The target is a bacterial translation elongation factor-like protein, or possibly one domain of it. Its binding site spans several strands and their neighbouring loops, with a hydrophobic patch bordered by charged side chains.

Target sequence: MEIFLGKIKNFYAHIPAIIVELEENLKIGDKIVVKKKNGEERFKQVVESMEIERKKIQEAKAGSEVAILVIGKAKKDDLVYKIIE

Starting antibody Fv: VH: EVQLQESGPSLVKPSQTLSLTCSVTGDSTEAIAWSWIRKFPGNKLEYMGYIADLGRTGYHPSLKSRISITRDTSKNQHYLQLSSVTTEDTATYYCANFFLDYWGEGTLVTVSA VL: DIVLTQSPATLSVTPGDSVSLSCRASQSVDDELHWYQQKSHESPRLLIKYASTLMSGIPSRFSGSGSGTDFTLSINSVETEDFGMYFCQQDNSEYLTFGGGTKLEIK

The two are predicted to dock like this:
């Protein structure tokens, strides 16, 4: 089952990393999938590193703007979902 | 607020290893990645590379054989080593956060015999 | 590497003039083009991210436009504090690059 987390606001290709304003809670260890606007999957991963306001965190609440270290290429306005098994 | 400060020798001889420290202070000293950038005489900027969480590093291809970026999170420091330097490595060296919106003051390193 | 070519190399103006600085990419960078200002003896300062988004605290006389390969930084009514170097930077690929810079100087 997939729960919508938000759209990518910024992508930093050289790291890579994404910025998302969360619509749902997210914590280290959660699984996410990044999809193009048309629904096509780019990649899946476990969240292993994220920060808010330049500080590393373990949990982020809905409404937060979070930076997440990612394993693949993405773009602004891509869709991010949390995967719940 | 975060503050970054570069430190290390200002003069290095050719063929030696240039070693610099970036010290991070302030209320948010941890980030998912840290970068090194240098500015050559003549105002050319070069992104050198980064160190990120999970041991991930990324280096400019022209530097990949000579560069190492490491960190010591217990000291809130990250380090740049550039081996086998030449006079072409003379530059002002900056550390920066992952967003590239917070930069250190920069430190001029001159490579000269 | 993506090459960013900035023009002109030097732009000499009187305070109150309006100017445009050009940045051209060797291949499309979509909107992933950012602008920095660097004054003498200072570190680079991020002005504009994603081609046109003005950073907090940057005066509204600065604006950016463009996408793909052609980008412009505009300064309406240049003030004396605006003189210095301006760099564009892209993050559309694995290897982040900067342009060669434009020096904005007083006539």
């Amino acid at each position: 089952m997939e729960i919508f987390l938000g759209k990518i606001k910024n992508f930093y290709a050289h790291i890579p990393a994404i910025i998302v304003e969360l619509e749902e809670n997210l914590k280290i260890g959660d699984k996410i999938v990044v999809k193009k606007k048309n629904g096509e999957e780019r990649f899946k991963q476990v969240v292993e590193s994220m920060e808010i306001e330049r500080k590393k965190i373990q949990e982020a609440k809905a409404g937060s703007e979070v930076a997440i270290l990612v394993i693949g290429k993405a773009k602004k306005d891509d869709l991010v979902y949390k995967i719940i098994e | 607020e975060v503050q970054l400060q570069e430190s290390g020798p200002s003069l290095v001889k050719p063929s030696q290893t240039l070693s610099l420290t970036c010290s991070v202070t302030g209320d948010s000293t941890e980030a998912i990645a840290w970068s090194w950038i240098r500015k050559f005489p003549g105002n050319k900027l070069e992104y050198m590379g980064y160190i990120a969480d999970l041991g991930r590093t990324g280096y400019h291809p022209s530097l990949k054989s000579r560069i190492s970026i490491t960190r010591d999170t217990s000291k809130n420091q990250h380090y740049l080593q550039l081996s086998s330097v030449t006079t072409e490595d003379t530059a002002t060296y900056y550390c920066a956060n992952f967003f590239l919106d917070y930069w250190g003051e920069g430190t001029l390193v001159t490579v000269s015999a | 590497d993506i090459v960013l070519t900035q023009s002109p190399a030097t732009l000499s103006v009187t305070p109150g003039d309006s100017v445009s600085l050009s940045c051209r990419a060797s291949q499309s960078v979509d909107d992933e083009l950012h602008w920095y200002q660097q004054k003498s003896h200072e570190s680079p300062r991020l002005l504009i991210k994603y081609a046109s988004t003005l950073m907090s605290g940057i005066p509204s006389r600065f604006s950016g436009s463009g996408s793909g390969t052609d980008f412009t930084l505009s300064i309406n009514s240049v003030e004396t504090e605006d003189f210095g170097m301006y760099f564009c930077q892209q993050d559309n690929s694995e290897y982040l690059t900067f342009g060669g810079g434009t020096k904005l100087e007083i006539k």

Binder residues carry H: or L: for the heavy or light chain, and target residues have no prefix. Numbering is sequential along each chain and follows no antibody scheme. All structures and effects on binding here are computed, not measured.

The heavy chain initially covers Y12, I15, A17, A67 and L69 and reaches E51, R54 and K56, while the light chain meets the stretch from N10 to H14. Each mutant is made from the reference, the best design so far, and compared with it.

Y to I at position H:50, D to L at H:53 and N to Q at H:97 are together expected to reduce affinity. H:Y50 lies against H14 and I15 and hydrogen bonds to the I15 backbone, whereas isoleucine only touches I15. H:D53 has a hydrogen bond to S49 and a salt bridge to K56, neither of which leucine can make. These losses probably outweigh the closer contact of H:Q97 with R54.

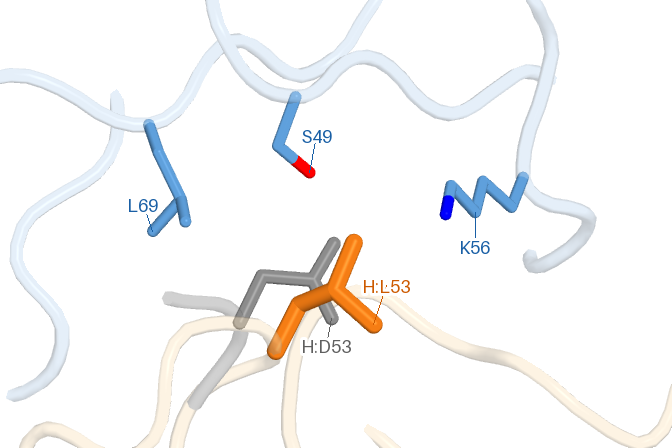
D to L at position H:53, with the old side chain in gray, the new one in orange and target residues S49, K56 and L69 in blue. Here and below, any dashes link polar atoms that lie close in one sampled model; the text counts only contacts that most of the models share.

A mutant with Y to V at position H:50, D to G at H:53 and N to W at H:97 underperforms in silico. Valine and glycine scarcely reach the target, so the same polar bonds disappear along with most of the packing at those positions. H:W97 rests on R54, apparently without compensating.

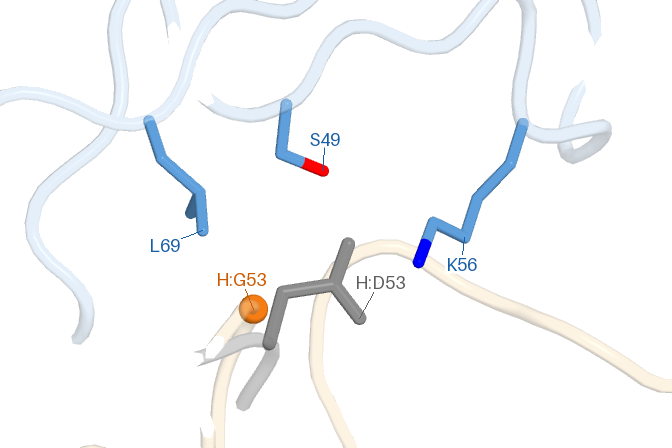
D to G at position H:53, near S49, K56 and L69.

The combination of F to N at position H:98, D to Y at L:31 and S to K at L:93 ranks worse. H:F98, in CDR-H3, sits among Y12, I15, A17 and A67. Asparagine trades this packing for hydrogen bonds to E51 and, through its backbone, H14, probably a poor exchange on a hydrophobic surface. The salt bridge from L:D31 to K76 also goes, while L:93 stays peripheral.

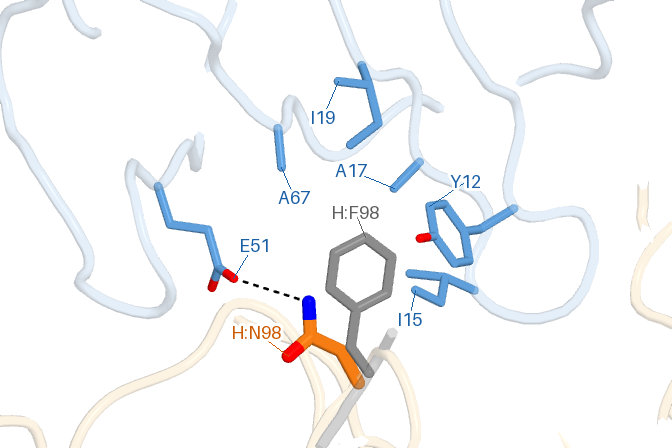
F to N at position H:98, with Y12, I15, A17, E51 and A67.

With F to Y at position H:99, E to Q at L:32 and N to D at L:92, the design is expected to be a far stronger binder. The H:99 ring stays against Y12 and R54 and leaves I19, and the tyrosine adds a hydrogen bond to E51, a natural partner for its hydroxyl. L:Q32 bonds to the F11 backbone, where the glutamate only grazes F11, and L:92 remains marginal. Either new bond could contribute. This mutant becomes the reference.

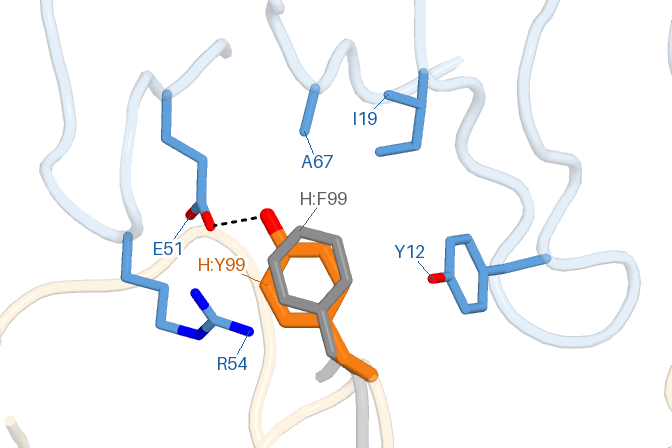
F to Y at position H:99, with Y12, I19, E51 and R54.

In CDR-H1, E to D at position H:30, A to G at H:31 and I to F at H:32 are expected to enhance affinity. Phenylalanine keeps the isoleucine's contacts with S49, M50, E51 and L69, including the bond from its own backbone to E51, and extends to A17, K56, A67 and I68. H:D30 and H:G31 make little contact, so fuller coverage of the patch is the likeliest explanation, though it is not tested alone. All three substitutions carry forward.

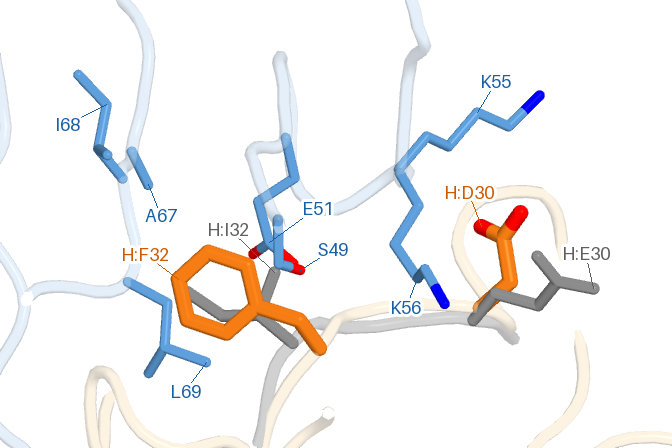
I to F at position H:32 and E to D at H:30, with S49, E51, K56, A67, I68 and L69.

D to E at position H:30, Y to W at H:102 and Y to I at L:50 leave predicted affinity about the same. H:E30 gains a backbone hydrogen bond with K56, and tryptophan leans on R54 as tyrosine does. L:I50 still touches N10, but both L:50 and L:Q32 lose their bonds to the F11 backbone. Gains and losses may cancel, and the reference stays.

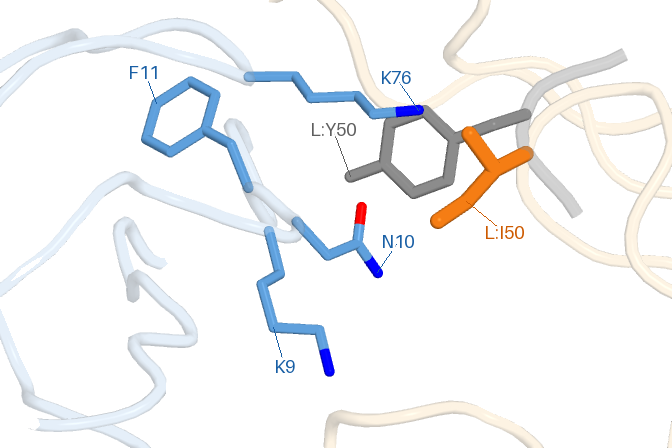
Y to I at position L:50, near K9, N10, F11 and K76.

G to D at position H:31, Y to F at H:50 and R to Y at H:56 are strongly disfavored by the calculation. Aspartate puts a negative charge beside E51, where glycine has no side chain. H:F50 keeps its packing but lacks the hydroxyl to bond with I15. H:R56 touches L69 and bonds to the backbone of I15, P16 and V70, of which tyrosine retains only the I15 bond. Repulsion and lost hydrogen bonds may both matter.

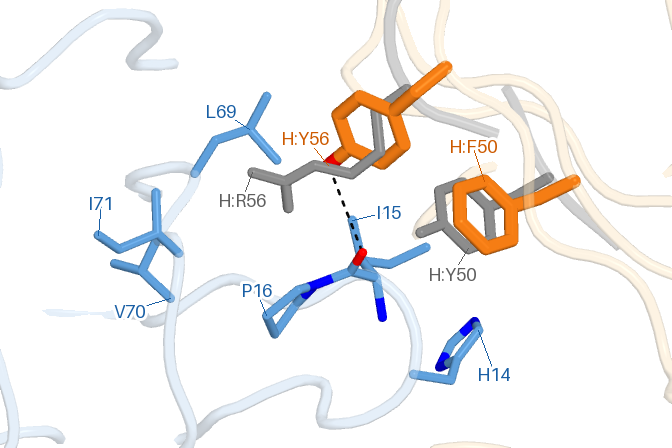
R to Y at position H:56 and Y to F at H:50, with H14, I15, P16, L69 and V70.

Combining G to D at position H:31 with K to R at L:49 and S to I at L:93 gives a mutant that ranks far worse. The framework residue L:R49 gains a hydrogen bond to Y12, and L:93 gives up only faint contacts. H:D31 again sits near E51, and again the nearby bonds from H:D27 to K55 and H:S28 to E53 are lost. The recurrence points to this aspartate as a liability.

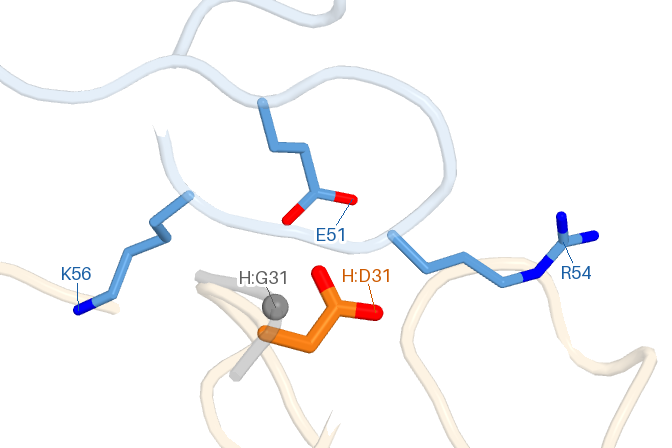
G to D at position H:31, near E51, R54 and K56.

G to A at position H:31, Y to K at H:99 and D to N at L:92 rank level with the reference and are not kept. Of the tyrosine's contacts, lysine retains only Y12, and the salt bridge from H:D101 to R54 also goes. New backbone bonds from H:A31 to R54 and from H:D30 to R54 and K56 may compensate. Either residue at L:92 bonds to K73 through its backbone.

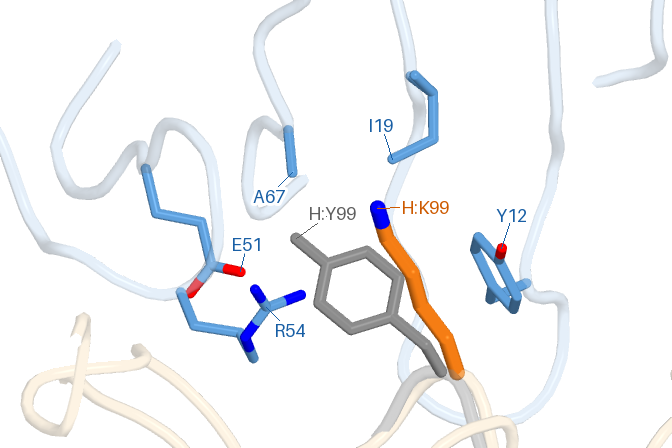
Y to K at position H:99, with Y12, E51, R54 and A67.

D to S at position H:27, D to W at L:91 and S to Y at L:93 are expected to reduce affinity sharply. L:D91, in CDR-L3, hydrogen bonds to the backbone of A13 and H14 and to the H14 side chain. Tryptophan lies against Y12 and H14 with none of those bonds, suggesting that bulk cannot replace the carboxylate. H:27 also lets go of K55, while H:Y47 loses its bond to H14 and L:Y93 settles against A13.

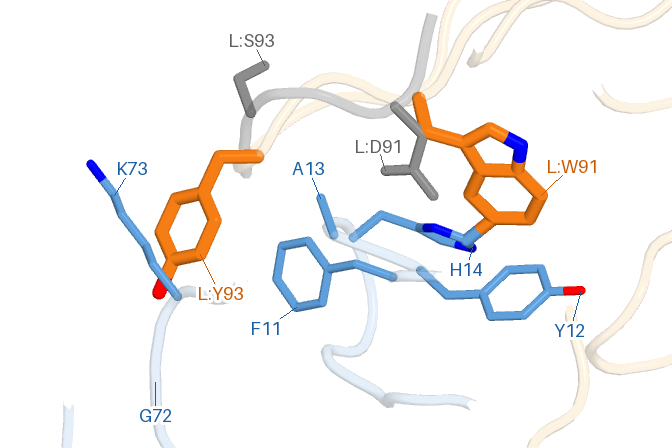
D to W at position L:91 and S to Y at L:93, with Y12, A13, H14 and K73.

The mutant carrying D to I at position H:53, D to G at L:30 and L to I at L:96 is expected to be a much weaker binder. In the reference, H:D53 engages S49 and K56, L:D30 pairs with K75, and L:L96 touches H14. Removing acids that face lysines is a plausible cause, but the mutant cannot be placed reliably on the target, so its contacts are unknown.

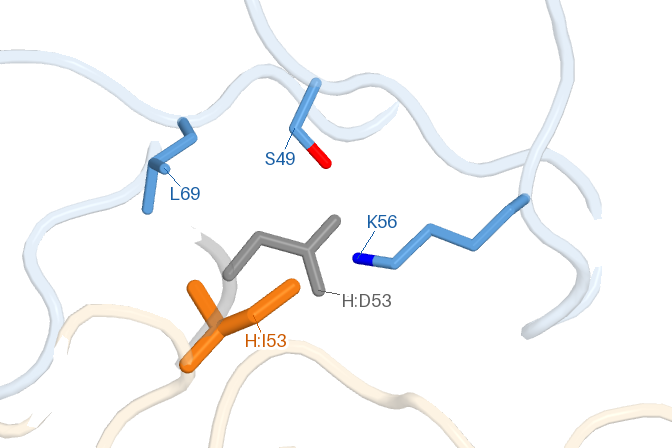
D to I at position H:53, with S49, K56 and L69.

Y to R at position H:50, F to W at H:98 and E to D at L:94 perform about as well as the reference in silico. Arginine bonds to the backbone of H14 and I15, preserving the tyrosine's donor role. Tryptophan keeps the aromatic packing, reaches A67 and bonds to E51, and L:D94 gains a salt bridge to K73. H:R56 loses its bonds to I15 and P16, which may offset these gains. The reference is unchanged.

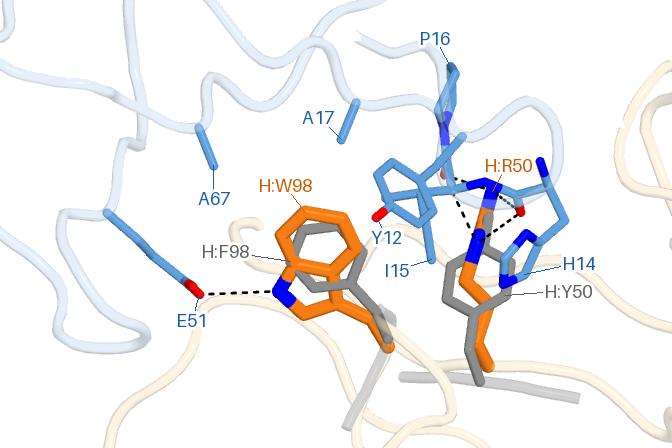
F to W at position H:98 and Y to R at H:50, with Y12, H14, I15, A17, E51 and A67.

F to I at position H:32, Y to F at H:99 and Q to E at L:32, all returns to starting residues, underperform by a wide margin in silico. Isoleucine covers only M50, E51 and L69, and H:F99 cannot hydrogen bond to E51. L:E32 keeps the bond to F11 here, so the heavy-chain substitutions are the likelier cause.

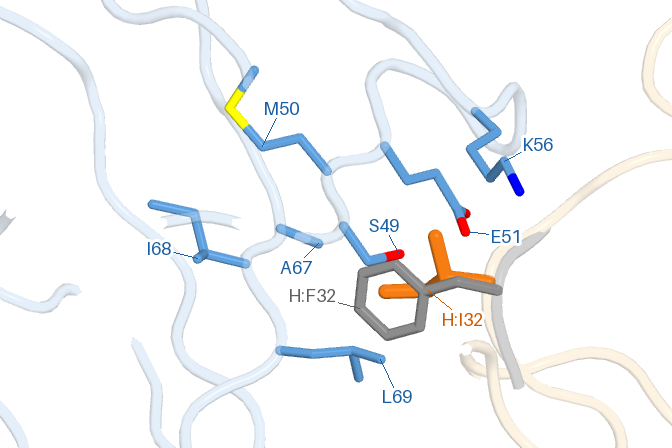
F to I at position H:32, with S49, M50, E51, A67, I68 and L69.

S to G at position H:28, L to F at H:54 and D to W at L:31 are favored by the calculation. Their own contacts do not explain why: glycine loses the serine's bond to E53, phenylalanine keeps E48 but leaves L69, and tryptophan finds no lasting partner. Nearby adjustments may help, since H:D27 now forms a salt bridge with K55, H:D30 meets K56 and H:A52 meets L69. This mutant becomes the reference.

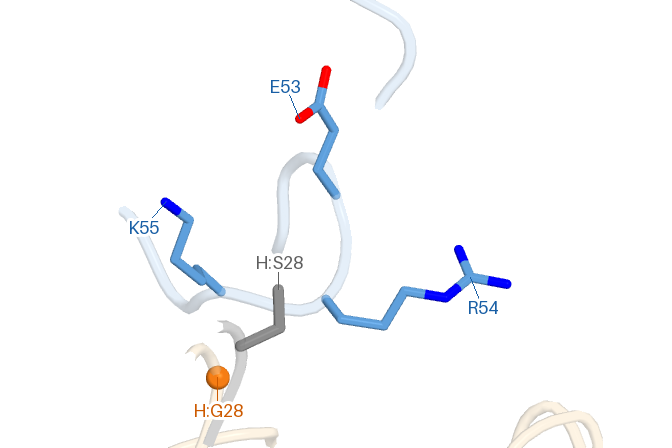
S to G at position H:28, near E53, R54 and K55.

G to R at position H:28, F to T at H:98 and E to Y at L:94 are expected to give a weaker binder. Arginine bonds to the E53 backbone but brings a positive charge close to R54, and the salt bridge from H:D27 to K55 disappears. Threonine only brushes I15, giving up the ring's contacts with Y12 and A17. L:94 remains at the fringe, so the heavy chain probably accounts for the decline.

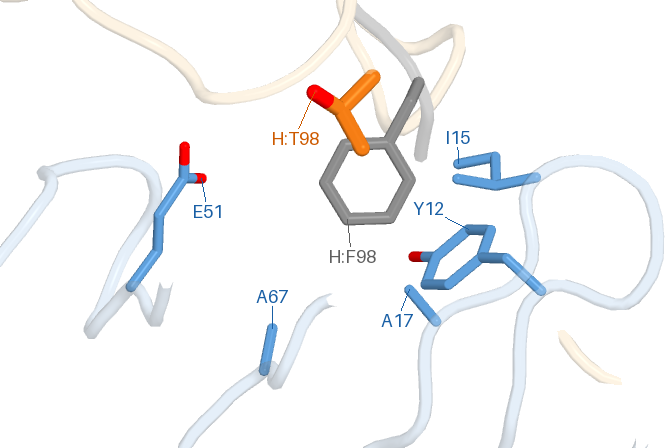
F to T at position H:98, with Y12, I15 and A17.

With D to E at position H:30, V to I at L:29 and D to S at L:91, the design ranks far worse. Serine seems too short to reproduce the aspartate's bonds to A13 and H14, and H:Y47 loses its H14 bond too. H:E30 largely withdraws from K56, and L:29 has no stable contact either way. Because H:E30 is tolerated in an earlier mutant, L:91 is the main suspect.

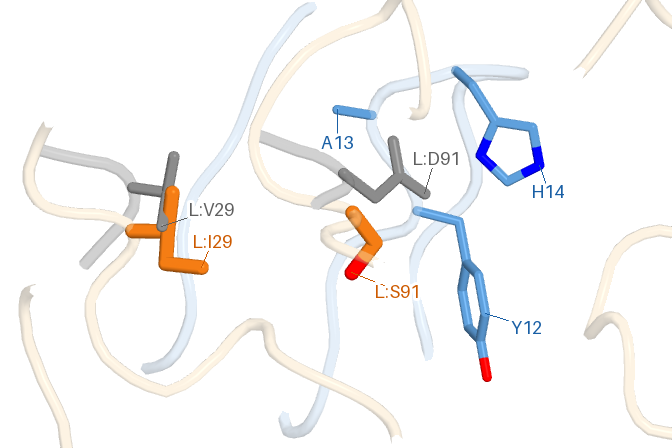
D to S at position L:91 and V to I at L:29, with Y12, A13 and H14.

The best design overall differs from the start by H:G28, H:D30, H:G31, H:F32, H:F54, H:Y99, L:W31, L:Q32 and L:D92. Its interface is modelled with confidence, and it is expected to be a far stronger binder than the starting Fv.

Final sequence: VH: EVQLQESGPSLVKPSQTLSLTCSVTGDGTDGFAWSWIRKFPGNKLEYMGYIADFGRTGYHPSLKSRISITRDTSKNQHYLQLSSVTTEDTATYYCANFYLDYWGEGTLVTVSA VL: DIVLTQSPATLSVTPGDSVSLSCRASQSVDWQLHWYQQKSHESPRLLIKYASTLMSGIPSRFSGSGSGTDFTLSINSVETEDFGMYFCQQDDSEYLTFGGGTKLEIK

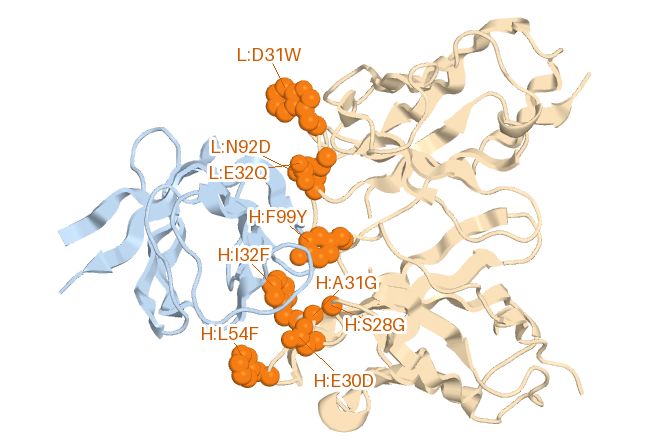
The whole final complex, with the target in pale blue, the binder in pale orange and side chains that differ from the start as orange spheres.

The predictions favor aromatic coverage of the hydrophobic patch, although every preference is inferred from grouped substitutions. Phenylalanine at H:32 spans the strands around E51 and L69, and phenylalanine or tryptophan at H:98 covers Y12, I15 and A17. Tyrosine at H:99 combines packing with a bond to E51, though lysine is tolerated alongside other changes.

Around the patch, they favor well-placed polar groups: aspartate at L:91 for A13 and H14, aspartate at H:53 for S49 and K56, a long hydrogen-bond donor such as tyrosine or arginine at H:50 for the I15 backbone, and arginine at H:56 for the backbone of P16 and V70. H:31 is best kept small and neutral. The predictions argue against an acid there beside E51, small polar residues at H:98, replacement of the aspartates at L:91 and H:53, and, less certainly, a positive charge at H:28 beside R54.